# Antibody variants against a BrnT family toxin

A lysine on a helix marks the site on this BrnT family toxin from Pseudomonadota, and both chains of the starting antibody Fv converge on it.

Target sequence: MKAAFDLILDDGSGVLPFEWDTNKDLENQKKHGISFEDAAEIFQNETLTAEDESSVGELREVSIGRLGPDGNAPLILCVVHTDRGGAYRLISARKATSHERSNFDVYFKKTYH

Starting antibody: VH: QVQLQESGPGLVKPSETLSLTCTVSGFSVNSVSWHWVRQAPGKGLEWLGVIYEDRTTSYNTPFTSRLTISVDTSKNQFSLKLSSVTAADTAVYYCARLEFSYKAHWGQGTLVTVSS VL: EIVLTQSPDFQSVTPKEKVTITCRASQSDDITVHWYQQKPDQSPKLLIKHDSILESGIPSRFSGSGSGTDFTLTINSLEAEDAATYYCQQFYDWLFTFGQGTKLEIK

Here is the predicted structure of the unmutated complex.
Amino acid sequence: MKAAFDLILDDGSGVLPFEWDTNKDLENQKKHGISFEDAAEIFQNETLTAEDESSVGELREVSIGRLGPDGNAPLILCVVHTDRGGAYRLISARKATSHERSNFDVYFKKTYH
Amino acid sequence: QVQLQESGPGLVKPSETLSLTCTVSGFSVNSVSWHWVRQAPGKGLEWLGVIYEDRTTSYNTPFTSRLTISVDTSKNQFSLKLSSVTAADTAVYYCARLEFSYKAHWGQGTLVTVSS
Amino acid sequence: EIVLTQSPDFQSVTPKEKVTITCRASQSDDITVHWYQQKPDQSPKLLIKHDSILESGIPSRFSGSGSGTDFTLTINSLEAEDAATYYCQQFYDWLFTFGQGTKLEIK
Repeated sequence: MKAAFDLILDDGSGVLPFEWDTNKDLENQKKHGISFEDAAEIFQNETLTAEDESSVGELREVSIGRLGPDGNAPLILCVVHTDRGGAYRLISARKATSHERSNFDVYFKKTYH
Repeated sequence: QVQLQESGPGLVKPSETLSLTCTVSGFSVNSVSWHWVRQAPGKGLEWLGVIYEDRTTSYNTPFTSRLTISVDTSKNQFSLKLSSVTAADTAVYYCARLEFSYKAHWGQGTLVTVSS
Repeated sequence: EIVLTQSPDFQSVTPKEKVTITCRASQSDDITVHWYQQKPDQSPKLLIKHDSILESGIPSRFSGSGSGTDFTLTINSLEAEDAATYYCQQFYDWLFTFGQGTKLEIK
């Protein structure tokens, strides 16, 4: 079953369309404690996105971004998604590893005290 | 506007089944997952289990053989049954919505005493 | 199964002081932790979700952070109304667990 979700960007720049399989969203919540609706919110903020060639026949991207307010050591998520007709199709979401967090912080020149 | 209220007998005899119902107001019981949590007098919070939108359940390990959580959509309720109770099951029982995409909501709690 | 161990179990505190409560997860460094406050004869109240996100309506003197398996709740300037028992809680791999609780009392 497919859910659709439109993220209205807080800066007024537009709307980002999302979709996902509702069973995958539930599995993600059961496994990681993170809903896809929450995961979509990282796209309010700067993201580091790379292509993931690990999947056969479907090109996936991994986006790393902040969930919630900026501050000292904010929560960073790793979100796997693919394109579906211009929408973000979410596949998985979890807390970024320390290595992934470090790469994100370096790329965006973040320093924490 | 969302409210959760526990109901059921406050006294249960040893070896019988503890049965509680949570009535949900202002929100559909089908929309999210629902939890039962208990607290023995003077003790900490103990998670019992959850029922998800797809009606799958996950129960805390000590309760897997005794606990059943179910949903009644027509009454907008979900329920707990805990079989073969002993005095150790005396506690305040809470129903809760612990979905952190949404605000957490807890019932007021209901004391269930297991005594002869 | 993940066990959450809080420290300290009990602390007697003076108003205006900074208070730090810790929560250590027994395994897995990819969990997030949530923090609850419970006053006597009341239901628990969510303070912090996903390590550091303040729930709506919670005073800014509360903050949270996490690193690996170590998580903290901080009250930067304690108020008398903050006397309560505090619980950390996590969701991971189908199971929900609470820490054993930390009781704060006013000196």

Every structure and outcome here comes from computation, with nothing measured in a lab. Antibody residues carry HC (heavy chain) or LC (light chain) and are numbered sequentially along each chain. Unprefixed residues, such as that lysine, Lys30, belong to the target. Each variant is compared with the baseline, the best design so far.

## LC F91N

LC Phe91 in CDR-L3 rests against Gly33. What does asparagine do there?

Prediction: The variant comes out ahead and becomes the baseline. LC Asn91 only grazes His32 and Gly33, but neighbouring LC Tyr92 now packs against Lys31 and His32. The smaller side chain may let the loop settle closer.

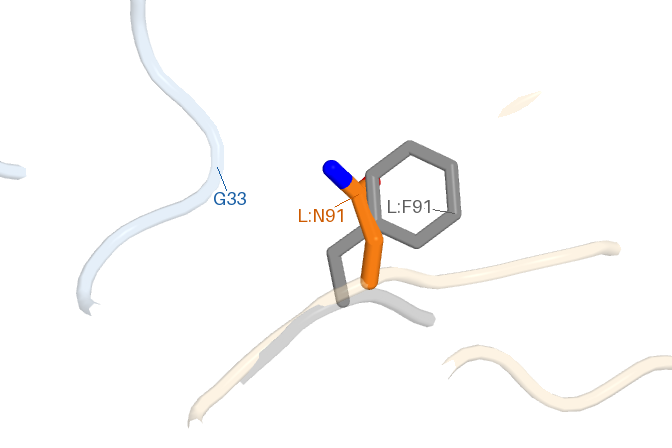
LC F91N beside Gly33, with the old side chain gray, the new one orange and the target's residues blue. These views use one predicted model apiece and draw its polar contacts as dashes; only those that persist from model to model count as bonds in the text.

## HC E53Y

HC Glu53 in CDR-H2 just brushes Leu26. How does tyrosine compare?

Prediction: Little changes, and the baseline stays. The tyrosine lies against Leu26 and hydrogen-bonds to the Thr22 backbone, but these contacts bring no clear advantage.

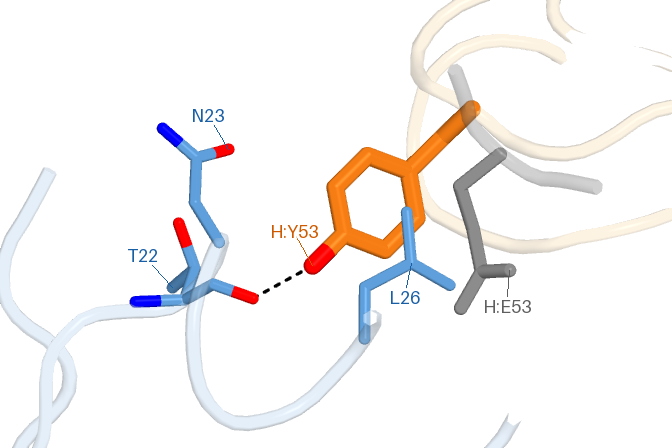
HC E53Y with Thr22, Asn23 and Leu26.

## HC Y52W

HC Tyr52 in CDR-H2 lies against Leu26 and Lys30. What if it becomes tryptophan?

Prediction: The mutation is predicted to boost binding and is kept. Tryptophan has the same partners, while HC Ser101 gains contact with Glu37. The broader ring probably covers the leucine and the lysine's hydrocarbon stem more fully.

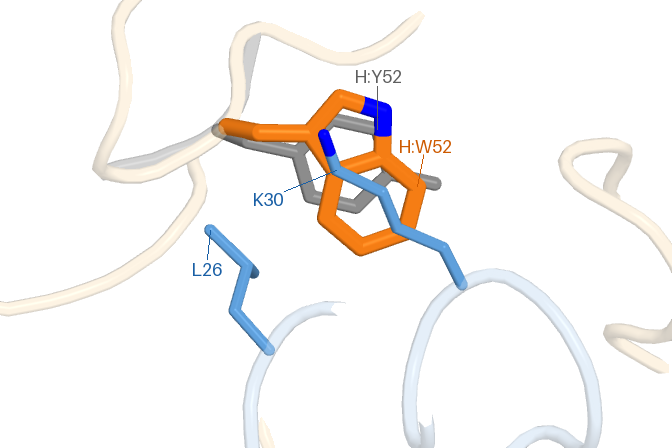
HC Y52W with Leu26 and Lys30.

## LC Y92F

LC Tyr92 in CDR-L3 contacts Lys31 and His32. Does its hydroxyl matter?

Prediction: Computed affinity holds steady, so tyrosine stays. Phenylalanine keeps both contacts, suggesting that the hydroxyl adds little.

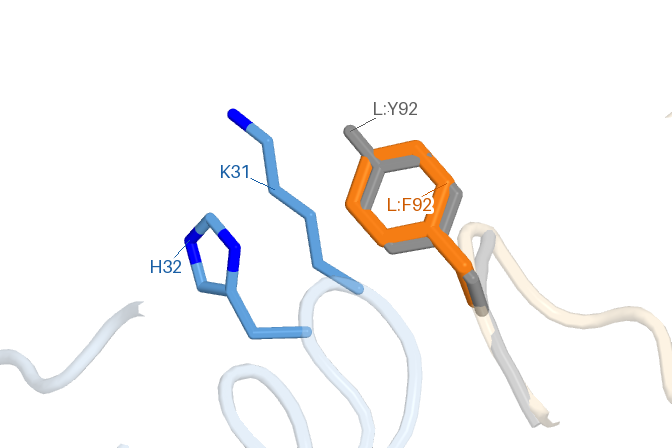
LC Y92F with Lys31 and His32.

## LC D29I

LC Asp29 in CDR-L1 has no lasting contact with the target. What follows from isoleucine here?

Prediction: Modelled affinity falls sharply, and aspartate stays. The variant cannot be placed reliably on the target. Direct contacts do not explain this, though the aspartate might support the loop's shape or a favorable overall charge.

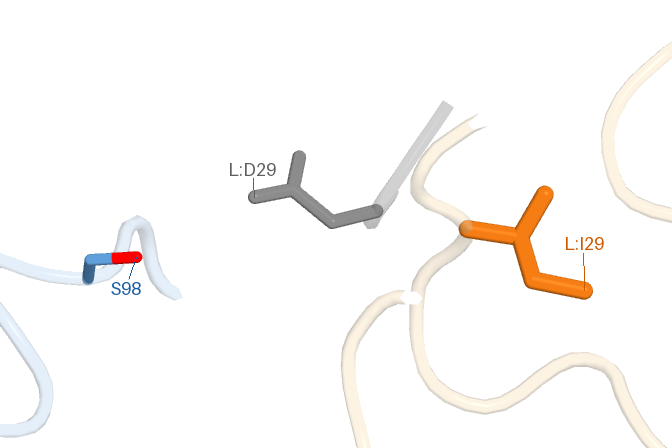
LC D29I laid onto the earlier design's pose, with Ser98.

## HC W52M

HC Trp52 covers Leu26 and Lys30. How does methionine fare in its place?

Prediction: It is predicted to impair binding severely and is dropped. No dependable binding arrangement emerges. A flexible chain probably cannot replace the broad, flat face of tryptophan or tyrosine.

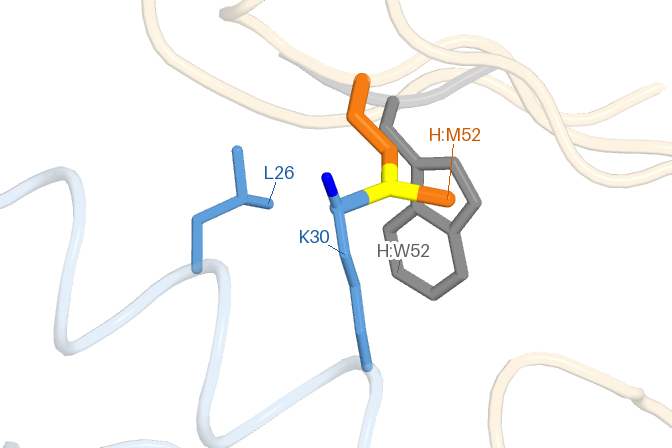
HC W52M with Leu26 and Lys30.

## LC Y92M

LC Tyr92 leans on Lys31 and His32. What happens when methionine replaces the ring?

Prediction: The two designs finish about level, leaving the baseline unchanged. Methionine touches only His32, so an aromatic ring appears optional here.

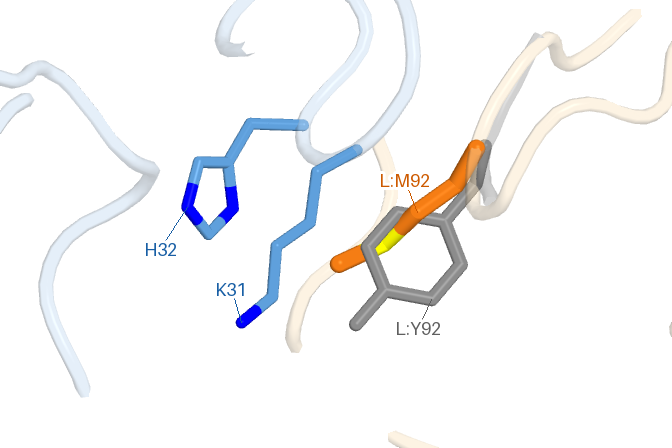
LC Y92M with Lys31 and His32.

## HC D54L

HC Asp54 in CDR-H2 touches Leu26 and forms a salt bridge with Lys30. What does leucine do?

Prediction: This variant comes out far behind, with no trustworthy pose, and is discarded. Leucine cannot pair with the lysine's positive charge, which likely matters more than any hydrophobic contact it could offer Leu26.

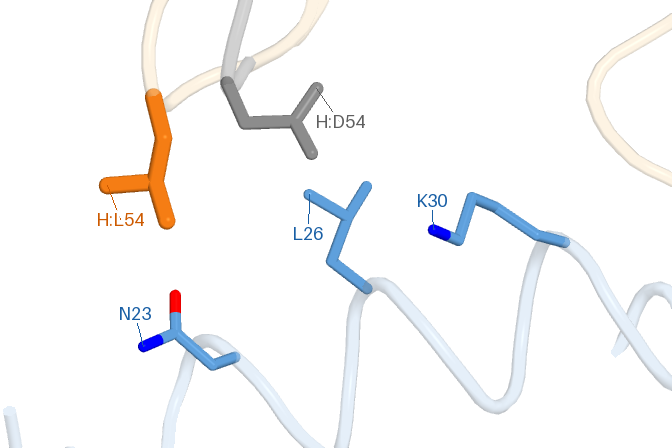
HC D54L with Asn23, Leu26 and Lys30.

## LC N91Y

LC Asn91 lightly touches His32 and Gly33. How does tyrosine do here?

Prediction: Computed affinity falls, so asparagine remains. Tyrosine contacts Lys30 and Gly33 and hydrogen-bonds to the Lys30 backbone. LC Lys49 also gains a salt bridge with Asp38, and LC Ser52 meets Pro69. However, LC Tyr92 leaves Lys31 and His32, and LC Asp93 loses its backbone hydrogen bond with Lys31. Like the original phenylalanine, this ring seems to hold the rest of the loop off the helix.

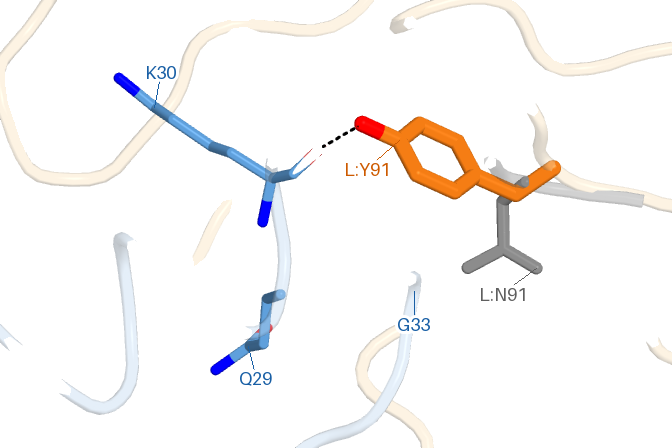
LC N91Y with Gln29, Lys30 and Gly33.

## LC D93E

LC Asp93 in CDR-L3 hydrogen-bonds to Lys31, backbone to backbone. Does a longer acidic side chain make a difference?

Prediction: Glutamate is predicted to diminish binding and is not kept. The backbone bond survives, so the contacts leave the decline unexplained.

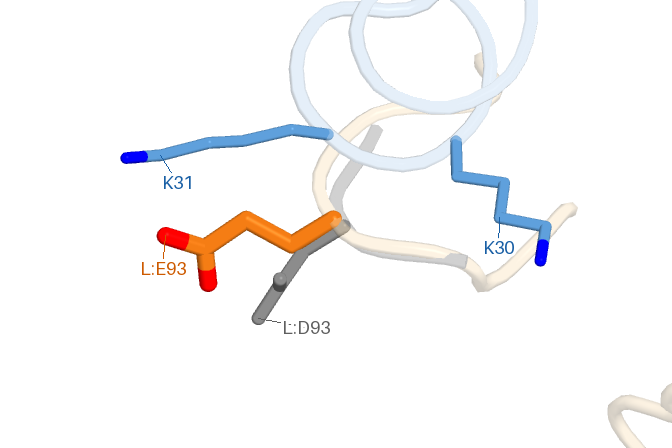
LC D93E with Lys30 and Lys31.

## HC S101N

HC Ser101 in CDR-H3 hydrogen-bonds to Ser35 and touches Glu37. What if it becomes asparagine?

Prediction: The variant lands behind the baseline, and serine stays. Asparagine touches both residues but lacks the hydrogen bond. Its larger amide may fit this polar spot less comfortably.

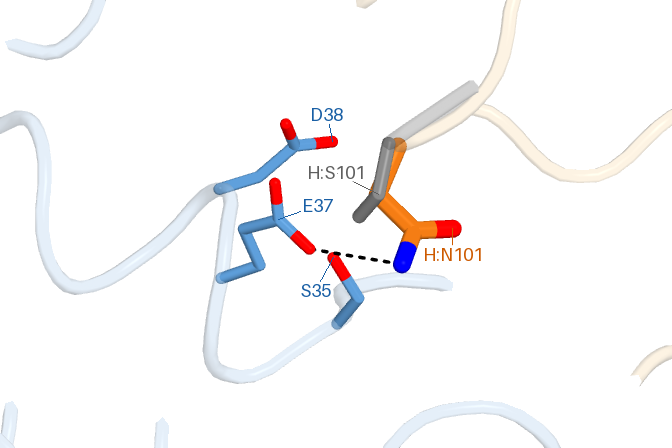
HC S101N with Ser35, Glu37 and Asp38.

## LC T32F

LC Thr32 in CDR-L1 sits against Leu75. What is the effect of phenylalanine?

Prediction: Modelled affinity rises, making this the baseline. The ring reaches His32, Gly33, Ile34, Leu75, Leu77 and Lys95, apparently filling a largely hydrophobic patch too wide for threonine. LC His50 and LC Asn91 gain hydrogen bonds to the Gly33 backbone, and LC Asp51 regains the starting design's salt bridge with Lys95. In exchange, LC His50 loses its hydrogen bond to Asp38 and its contact with Leu67, and HC Ser101 leaves Glu37.

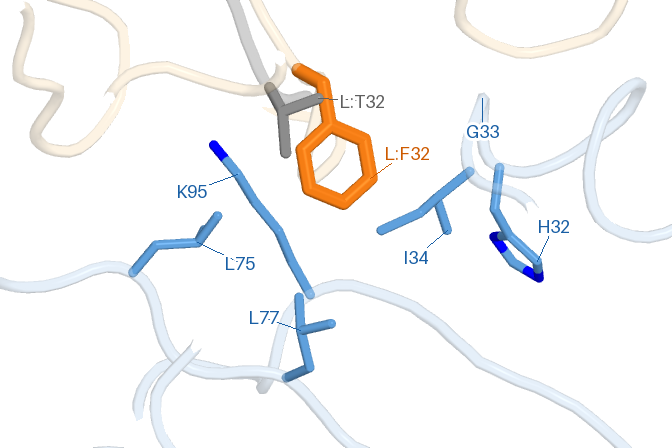
LC T32F with His32, Gly33, Ile34, Leu75, Leu77 and Lys95.

## HC F100G

HC Phe100 in CDR-H3 skims Asp38. What comes of removing its side chain?

Prediction: Expected binding is about the same, and the baseline stands. Glycine makes no persistent contact, and HC Ser101 loses its hydrogen bond to Ser35. Neither the ring nor that bond seems essential.

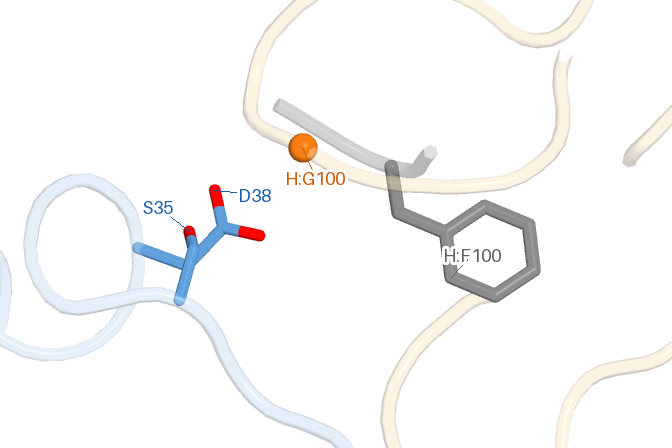
HC F100G with Ser35 and Asp38.

## LC S52F

LC Ser52 in CDR-L2 rests on Pro69. How does phenylalanine compare?

Prediction: Computed affinity drops steeply, so serine is retained. The ring meets Ala73, Pro74 and Leu75 instead of Pro69. Its bulk may disturb the fit against this target loop.

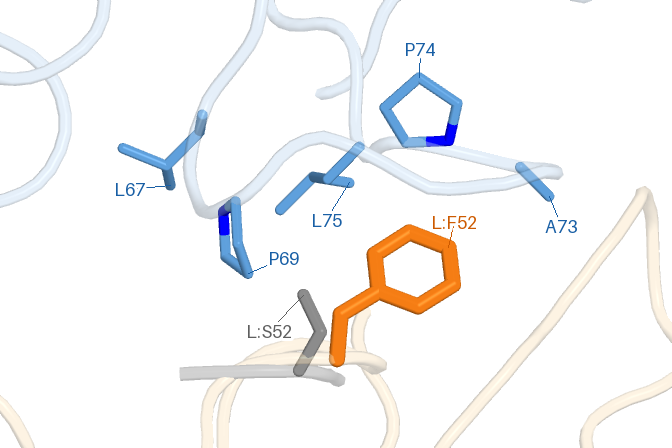
LC S52F with Leu67, Pro69, Ala73, Pro74 and Leu75.

## LC W94Q

LC Trp94 in CDR-L3 packs against Lys30 and Lys31 and shares a backbone hydrogen bond with Lys30. What does glutamine do?

Prediction: The mutation is predicted to improve binding and is carried forward. Glutamine keeps both interactions with Lys30 but releases Lys31. HC Ser101 trades its Ser35 bond for contact with Glu37 and a backbone hydrogen bond to Asp38. A slimmer, polar side chain may suit the two lysines better, though the contacts give no clear cause.

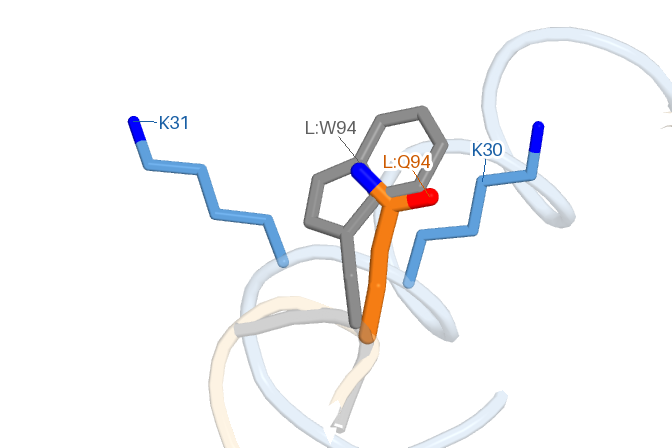
LC W94Q with Lys30 and Lys31.

## LC F32Y

LC Phe32 contacts His32, Gly33, Ile34, Leu75, Leu77 and Lys95. What does adding a hydroxyl do?

Prediction: Tyrosine comes out behind, and phenylalanine stays. The new residue hydrogen-bonds to the Lys95 backbone but loses His32, while packing lapses between LC His50 and Asp38 and between LC Asn91 and Gly33. Accommodating the hydroxyl probably shifts the ring.

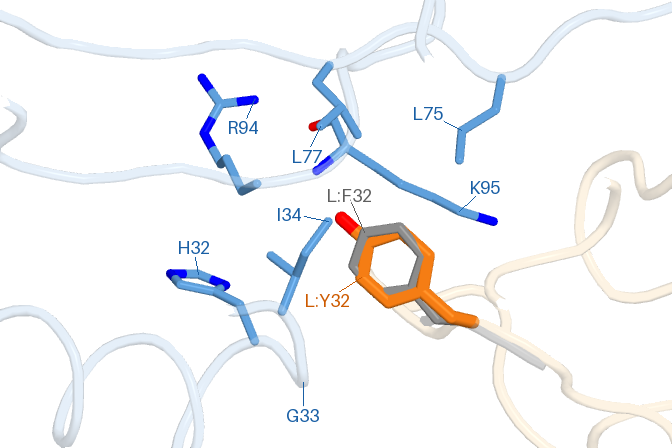
LC F32Y with His32, Gly33, Ile34, Leu75, Leu77, Arg94 and Lys95.

## HC Y52W + LC T32F + LC F91N + LC W94Q

The best design overall combines these four mutations. It comes out far ahead of the start in the prediction, with a confidently modelled interface.

Final antibody: VH: QVQLQESGPGLVKPSETLSLTCTVSGFSVNSVSWHWVRQAPGKGLEWLGVIWEDRTTSYNTPFTSRLTISVDTSKNQFSLKLSSVTAADTAVYYCARLEFSYKAHWGQGTLVTVSS VL: EIVLTQSPDFQSVTPKEKVTITCRASQSDDIFVHWYQQKPDQSPKLLIKHDSILESGIPSRFSGSGSGTDFTLTINSLEAEDAATYYCQQNYDQLFTFGQGTKLEIK

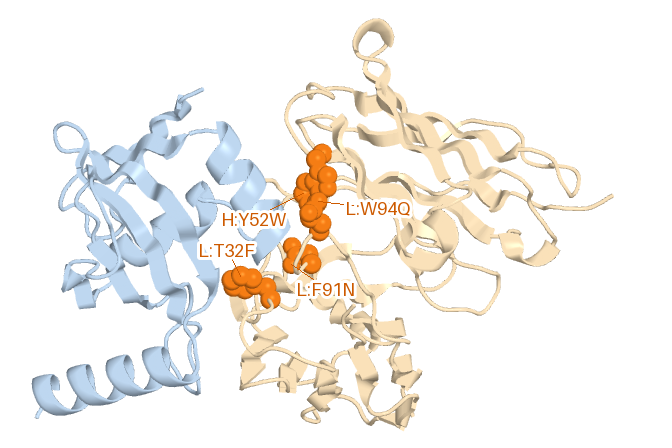
The final complex, with the target pale blue, the antibody pale orange and the side chains that differ from the start as orange spheres.

## What does this target want from a binder?

Around Leu26 and Lys30, the predictions favor a broad aromatic at HC 52, preferably tryptophan, and aspartate at HC 54 to pair with the lysine, which HC Thr56 also hydrogen-bonds. At the patch around Ile34, Leu75 and Leu77, they favor phenylalanine at LC 32 over threonine or tyrosine, with LC Asp51 pairing with nearby Lys95.

CDR-L3 holds Lys30 and Lys31 through backbone hydrogen bonds. It fares best with asparagine at LC 91, aspartate at LC 93 and glutamine at LC 94. Small serines are preferred at LC 52 and HC 101, whereas HC 53, HC 100 and LC 92 tolerate the replacements tried.

The predictions argue most strongly against losing the ring at HC 52, placing a bulky ring at LC 52, or swapping HC Asp54 or LC Asp29 for a hydrophobic residue, even though LC Asp29 makes no steady contact with the target.